# Mutating a minibinder against a HEAT repeat protein

The target was a HEAT repeat domain-containing protein from Streptomyces rochei.

Target sequence: ERWPDREDAYTTVLDTARNPNTNDDTRDVAVRVLAERWPDREDAYTTVLDTARNPNTNDDTRDVAVQALGEWWSDREDAYTTVLDIARNPNTNDDTRTAAVRALGEQWPDREDTYTTVLDIARNPNAASRGFAMHVLGDRWPDRE

Starting binder sequence: DEEEDEEEDEEMLEEMIELLIAIRAIEDEIAAGGSEEEEELLEFLQKLLKRLMRRLRRRRRRR

In silico complex, binder last:
């Protein structure tokens, strides 16, 4: 009935997120639950990090993982570099890139690499995320060029 | 209203955890020789989980 202190609940959710046979919609929930309930567990962090890094991960699950890294593990350097690389990678799909740009603007606005990455996307006339990147620039860096 | 919204989100999160545990238990039973009734229950629980996730996503976008 009460799950926050139960190790078997944690283990069940962790295994659900990691199992390649897990239904994609179920995995989305497991990834979000790991971050929200157990952000202090290293295995939860590495599971979400690996989910974000794996290009074969279902797009919706990857978006959840990217958002979770920013919301719960913004103090981790490899979370930052992972989200930054996702935003920069030309093969990243548009929805995932938008999730990465959102996380970068919300959680890492003081990093120079964040600013230059969002600026480069905003200046790219072929980027589907261009309009969203322009919004983030105006919101987070109104006094910069 | 912000405290009320946070309490509702926490309740939905607790429901999600309970559903994940129930889904895992039924999957284990199906692997051990399950029935059509257990497979139907699995599908029902997965649909509930999907609806809860969609509802949580909508609530957070409006906040």
């Amino acid at each position: 009935e009460r799950w926050p202190d139960r190790e078997d609940a944690y283990t069940t959710v962790l295994d659900t997120a990691r199992n390649p046979n897990t239904n994609d919609d179920t995995r989305d929930v497991a990834v979000r639950v790991l971050a929200e309930r157990w952000p202090d567990r290293e295995d939860a962090y590495t599971t979400v990090l690996d989910t974000a890094r794996n290009p074969n991960t279902n797009d919706d699950t990857r978006d959840v993982a990217v958002q979770a890294l920013g919301e719960w593990w913004s103090d981790r350097e490899d979370a930052y570099t992972t989200v930054l690389d996702i935003a920069r990678n030309p093969n990243t799909n548009d929805d995932t890139r938008t999730a990465a740009v959102r996380a970068l603007g919300e959680q890492w606005p003081d990093r120079e690499d964040t600013y230059t990455t969002v600026l480069d996307i905003a200046r790219n006339p072929n980027a589907a995320s261009r309009g969203f990147a322009m919004h983030v620039l105006g919101d987070r860096w109104p006094d910069r060029e | 209203d912000e405290e009320e919204d946070e309490e509702e989100d926490e309740e939905m999160l607790e429901e999600m955890i309970e559903l994940l545990i129930a889904i895992r238990a039924i999957e284990d039973e199906i692997a051990a020789g399950g029935s059509e009734e257990e497979e139907e229950l699995l599908e029902f629980l997965q649909k509930l989980l999907k609806r809860l996730m969609r509802r949580l996503r909508r609530r957070r976008r409006r906040r």

All structures here were predicted, and every binding outcome was computed from them rather than measured.

## 1. L20S and I21M

With L20S and I21M, predicted affinity fell far below that of the starting design. On the binder's first helix, L20 had rested against target V13, V29 and A30, and I21 against target W3, A9 and T12. The variant could not be placed reliably. Small, polar serine probably suited this nonpolar patch poorly, although the methionine may also have contributed.

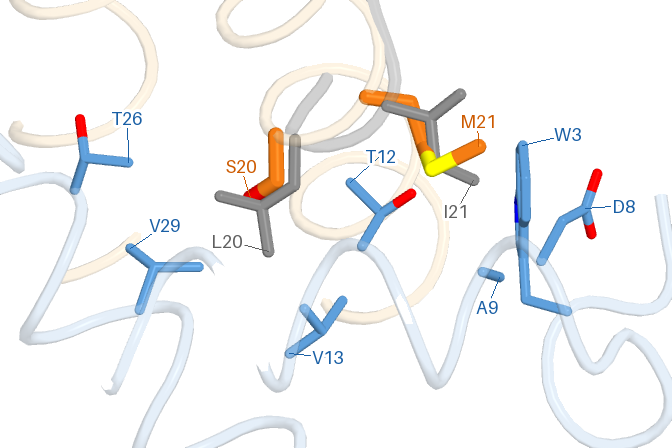
L20S and I21M near target W3, A9, V13 and V29, with old side chains gray, new ones orange and target residues blue. Only one of the repeated predictions is pictured each time, with dashes for its possible hydrogen bonds; only those that persist from model to model count as bonds in the text.

## 2. L13A, E18Q, R24E and R60Q

The combination of L13A, E18Q, R24E and R60Q was strongly disfavored by the calculation. Alanine gave up most of leucine's contact with target V33, E36 and R37, while E24 replaced a salt bridge to target D15 with a pairing of negative charges. Binder Q18 left target W3, and Q60 traded a bridge to target E36 for a hydrogen bond to target R32. Lost packing and repulsion were both plausible causes.

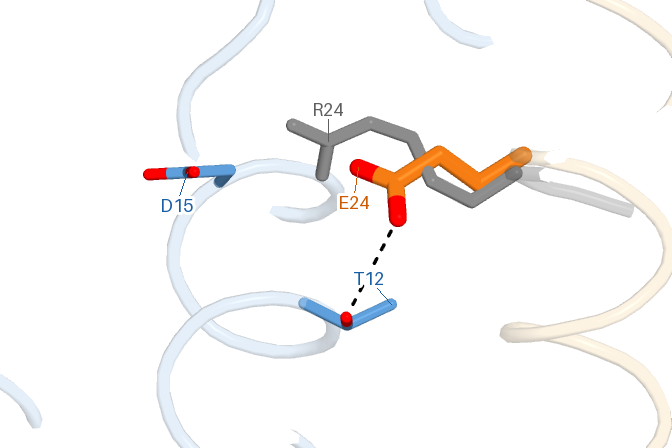
R24E beside target T12 and D15.

## 3. E10V, L13D, R24Q and L56D

Predicted affinity was about unchanged by E10V, L13D, R24Q and L56D, so the starting design remained the current lead. The salt bridge to target R37 passed from binder position 10 to D13, which also lay near negatively charged target E36. Binder Q24 lost the bridge to target D15 but hydrogen-bonded to target T12, and binder D56 paired with target R32. Gains and losses may have cancelled.

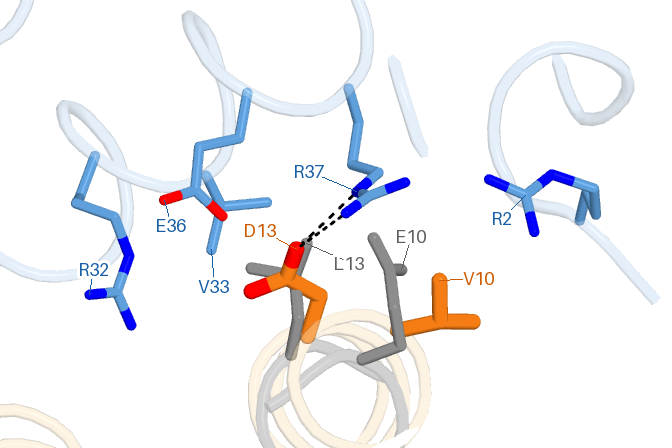
L13D and E10V with target R2, V33, E36 and R37.

## 4. R24Y and L49R

R24Y and L49R made the binder much less likely to bind, by the model, and left its placement uncertain. Tyrosine could not reproduce arginine's salt bridge to target D15. Binder L49 had covered target T26 and V29, where a long, charged side chain was probably hard to accommodate.

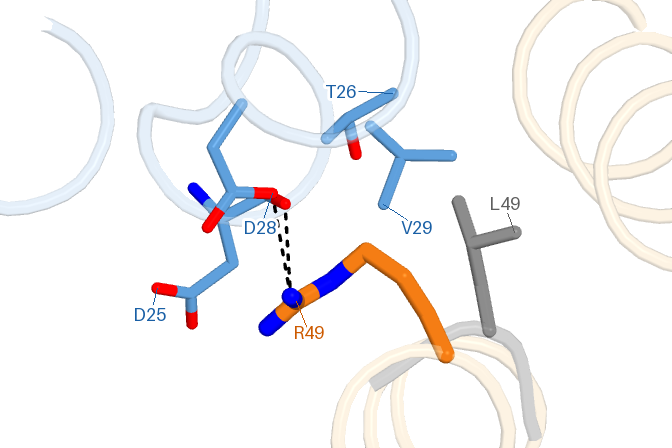
L49R near target D25, T26, D28 and V29.

## 5. E18D and Q46R

Predicted affinity rose with E18D and Q46R, and this variant became the current lead. Binder E18 had leaned on target W3, whereas the shorter aspartate formed a salt bridge with target R6, as binder E14 now did too. On the second helix, R46 settled against target N23, which glutamine had only grazed. Either the charge pairing or arginine's longer reach could have supplied the gain.

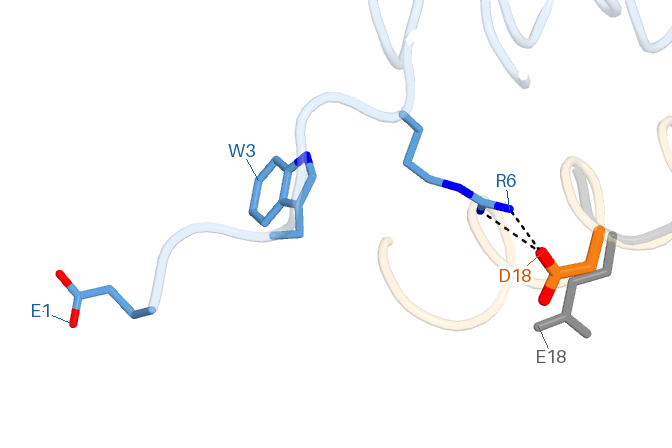
E18D with target E1, W3 and R6.

## 6. L13W and L56W

Adding L13W and L56W to the current lead was expected to reduce affinity greatly. Binder W13 kept leucine's partners and added target R32, while W56 made only glancing contact. Elsewhere, binder E10 gained a salt bridge, but binder E14 and R60 lost theirs to target R6 and E36, respectively. The bulky ring at position 13 may have shifted how the helices sat.

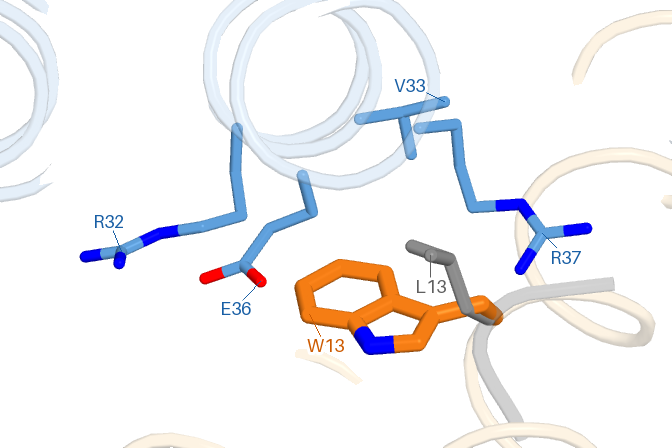
L13W among target R32, V33, E36 and R37.

## 7. E14K and I21S

E14K together with I21S sharply decreased predicted affinity. The charge reversal removed bridges to target R6 and R37, and serine gave up isoleucine's contact with target A9. Binder L13 also lost packing, and binder D18 lost its bridge. The first helix seemed to have loosened, but neither mutation could be blamed alone.

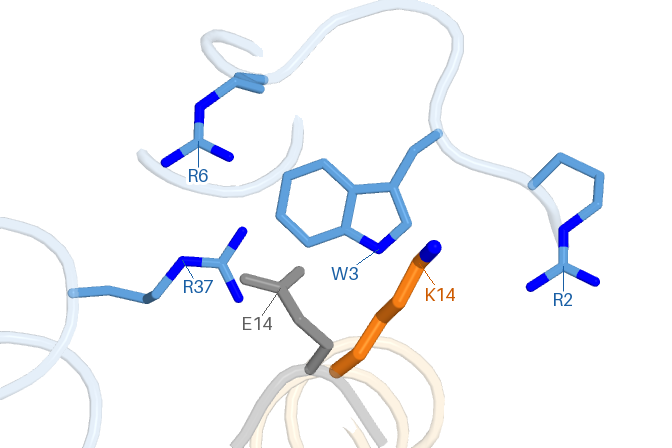
E14K near target R2, W3, R6 and R37.

## 8. L13A and K50F

The calculation heavily disfavored L13A with K50F. Alanine only brushed the target surface at V33 and E36, and phenylalanine lost lysine's salt bridge to target D25 without finding another partner. This second steep fall involving L13A suggested that alanine was too small for the site, though it was never tested by itself.

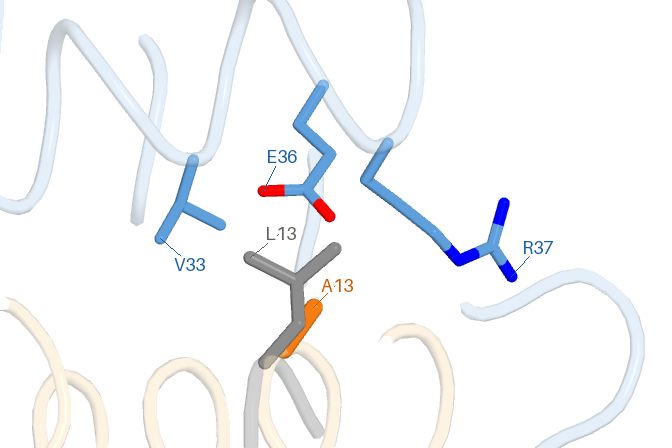
L13A opposite target V33, E36 and R37.

## 9. E14W and D18E

After E14W and the reversion D18E, predicted affinity fell steeply. Both new side chains lay against target W3, and the binder's tryptophan also met target R37. However, both positions lost their salt bridges to target R6, and position 14 lost its bridge to target R37. In this setting, added packing apparently did not repay the lost charge pairs.

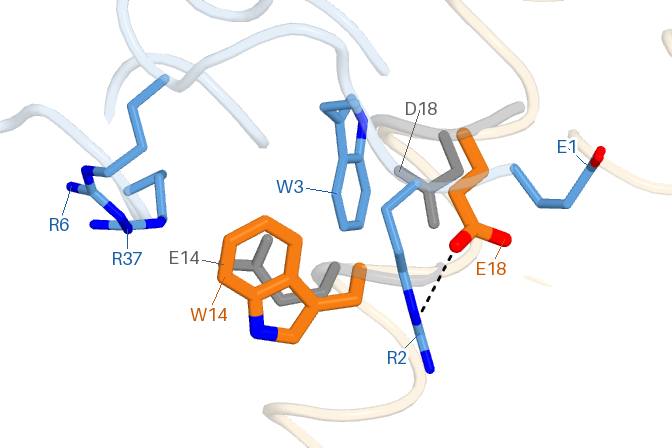
E14W and D18E with target W3, R6 and R37.

## 10. L56M and R61F

L56M and R61F left predicted affinity essentially level and were not carried forward. Methionine, like leucine, only skimmed the target. Binder F61 touched target Q67 and removed a positive charge from beside target R102, while binder M53 lost contact with target D28. Relieving an apparent repulsion thus brought no net benefit.

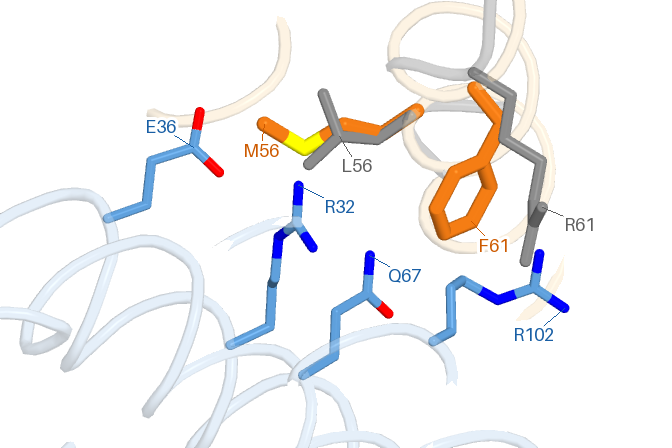
L56M and R61F with target R32, E36, Q67 and R102.

## 11. E14K, I17L, L49A and L56W

The variant carrying E14K, I17L, L49A and L56W was favored by the calculation and became the current lead. Binder W56 lay against target R32, plausibly benefiting from the attraction between an aromatic ring and a positive charge. Binder A49 met target D25, and binder I23 reached target T26, perhaps because alanine left more room.

Yet binder K14 had no stable partner, L17 made only light contacts, and several salt bridges disappeared, so the contacts did not fully explain the gain. E14K and L56W had each appeared in a strongly disfavored variant, a reminder that a combination's outcome does not apply to each member.

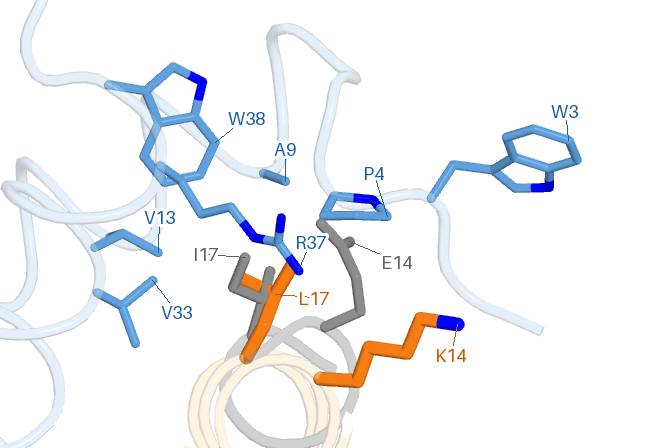
I17L and E14K near target W3, V13, V33, R37 and W38.

## 12. R24V, R46K, R61K and R63I

A large decrease in predicted affinity followed R24V, R46K, R61K and R63I. Valine still touched target T12 but lost arginine's salt bridge to target D15 and hydrogen bond to target T16. Binder K46 stayed against target N23, and positions 61 and 63 hardly engaged the target. The missing polar contacts at position 24 were therefore the likeliest cause.

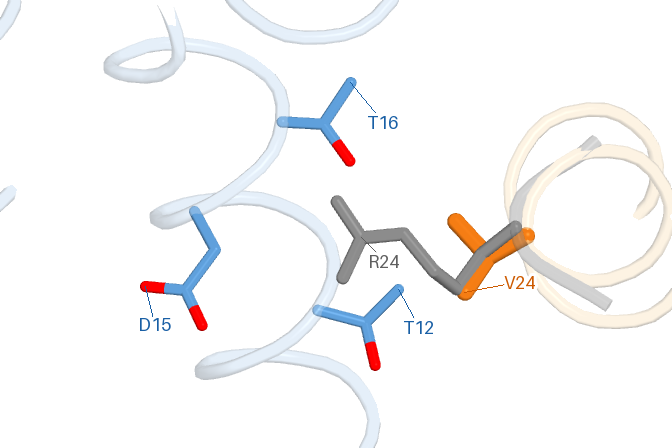
R24V beside target T12, D15 and T16.

## 13. I21Y and R46Y

By the model, I21Y and R46Y made binding less likely. Binder I21 had no lasting contact in the current lead, whereas tyrosine reached target W3 and A9 and hydrogen-bonded to the latter's backbone. Binder Y46 remained against target N23. Binder R24 lost its packing against target T12, a possible cost of a larger neighbor, but the contacts offered no clear explanation.

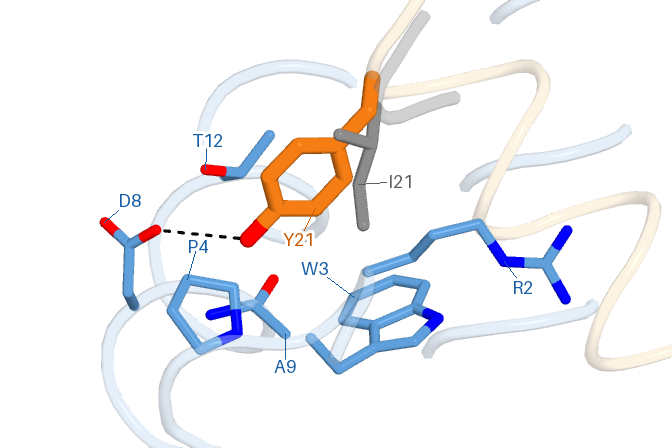
I21Y near target W3, A9 and T12.

## 14. M53L and R57M

M53L and R57M increased predicted affinity, and both joined the current lead. Leucine kept methionine's contacts with target D28 and V29 and exchanged target V64 for R32. Binder M57 gave up arginine's salt bridge to target D28 and hydrogen bond to the target D60 backbone, but binder K50 gained bridges to target D25 and D28. With binder A49 now against target V29, the second helix may have found a better fit.

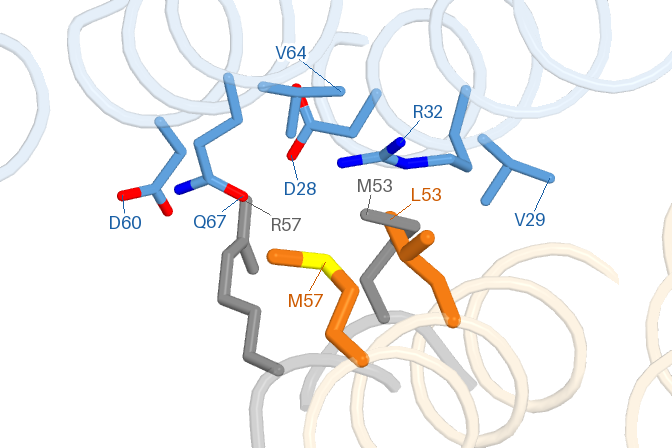
M53L and R57M with target D28, V29, R32, D60 and Q67.

## 15. M16W, K50H, L53E and W56D

Predicted affinity fell sharply with M16W, K50H, L53E and W56D, and no dependable binding arrangement emerged. Histidine, usually neutral, was probably a poor substitute for lysine among target D25, D28 and D60. Glutamate put a negative charge where leucine had touched target D28 and V29. Added bulk at binder position 16 and loss of the ring at 56 could also have mattered.

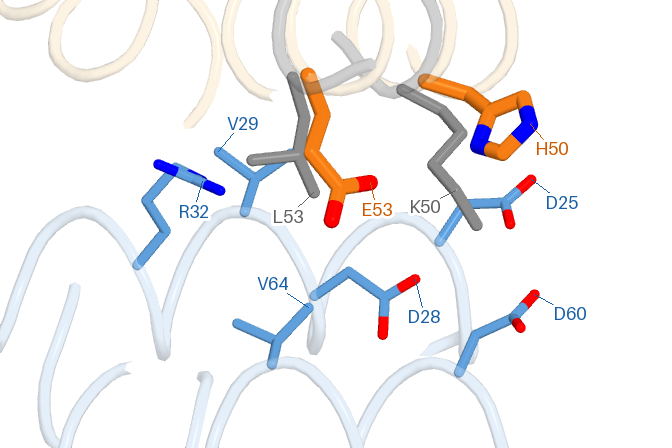
L53E and K50H near target D25, D28, V29 and D60.

## 16. I21T, I23F, R46K and L53A

Together, I21T, I23F, R46K and L53A were expected to reduce affinity severely. Again the binder's position was unresolved, leaving only the old contacts as evidence. Binder I21 and I23 had been peripheral and R46 had touched target N23, while L53 had spanned target D28, V29 and R32. Shortening that central leucine was a reasonable suspect.

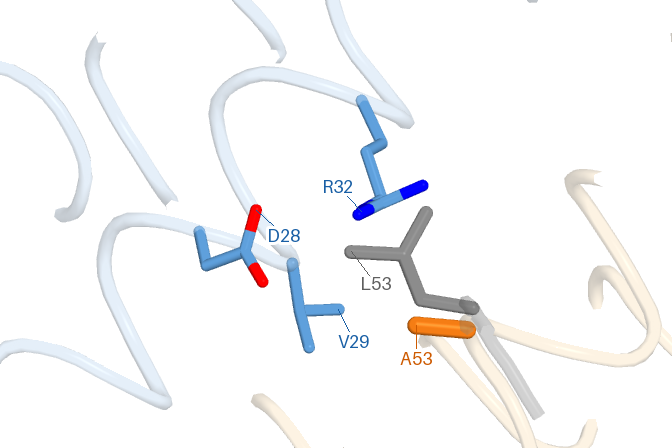
L53A opposite target D28, V29 and R32.

## 17. L13T and E36P

The binder mutations L13T and E36P were disfavored by the calculation. Threonine retained leucine's contacts with target E36 and R37, and the binder's own position 36 had no steady partner before or after. The contacts did not explain the decline. Helix destabilization was one possibility, since proline disrupts backbone hydrogen bonding and threonine favors helices less than leucine does.

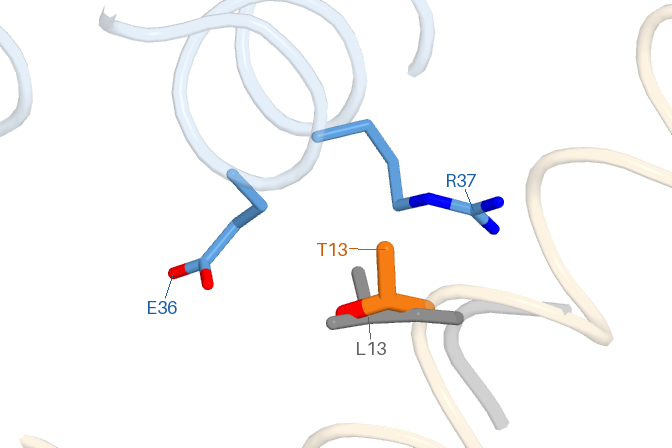
L13T beside target E36 and R37.

## 18. E7R, E15R, L48E and K50F

With E7R, E15R, L48E and K50F, predicted affinity held roughly steady, and the current lead was kept. The first three positions stayed clear of the target. Phenylalanine lost lysine's salt bridges but still rested on target D25, and binder I23 regained contact with target T26. Those bridges therefore seemed dispensable here, which pointed further toward L13A as the problem in variant 8.

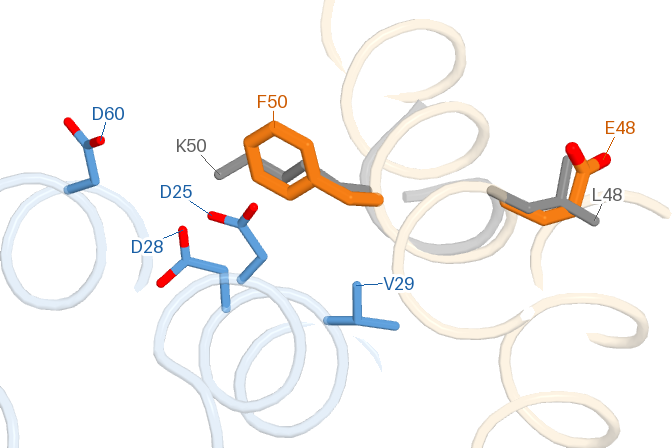
K50F and L48E with target D25, D28, V29 and D60.

## The final design and what the predictions favored

Variant 14 was the best design overall, with predicted affinity far above that of the start and a confidently modelled interface. It carried E14K, I17L, E18D, Q46R, L49A, M53L, L56W and R57M.

Final binder sequence: DEEEDEEEDEEMLKEMLDLLIAIRAIEDEIAAGGSEEEEELLEFLRKLAKRLLRRWMRRRRRR

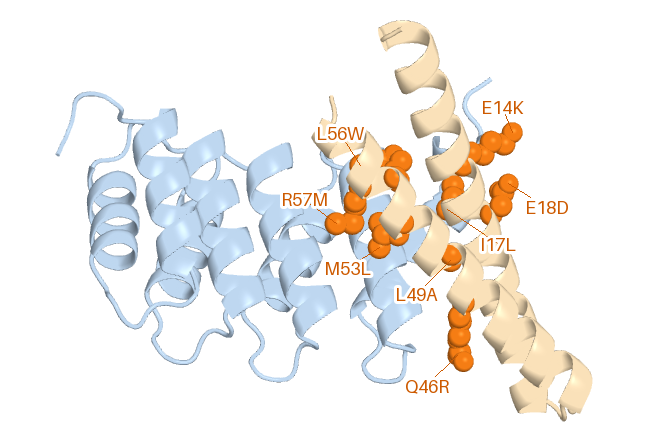
The whole final complex, with the target pale blue, the binder pale orange and side chains that differ from the start as orange spheres.

The predictions favored a nonpolar center built from both binder helices. On the first, M16, L17 and L20 covered the target patch formed by W3, V13, V29, A30, V33 and W38, with binder L13 alongside on target E36 and R37. On the second, a small A49 and a medium-sized L53 met target V29, and aromatic W56 lay against target R32 and E36.

Around that center, the favored design used long, charged side chains. Binder R24 engaged target T12, D15 and T16, binder R46 reached target N23, and binder E10 paired with target R37. Binder K50 faced the target's acidic D25, D28 and D60. There was some latitude, since Q24, V10, D13 and F50 each appeared in a binder with little change in predicted affinity.

The calculations argued against combinations that shrank binder L20 or L53, put arginine at 49 or glutamate at 53, placed alanine or tryptophan at 13, replaced R24 with an acidic or largely nonpolar residue, or introduced proline into a helix. Every variant that replaced binder I21 was also disfavored. Because mutations always came in groups, these preferences remained inferences, but together they favored intact helices with a closely fitted hydrophobic center and complementary polar groups at its edges.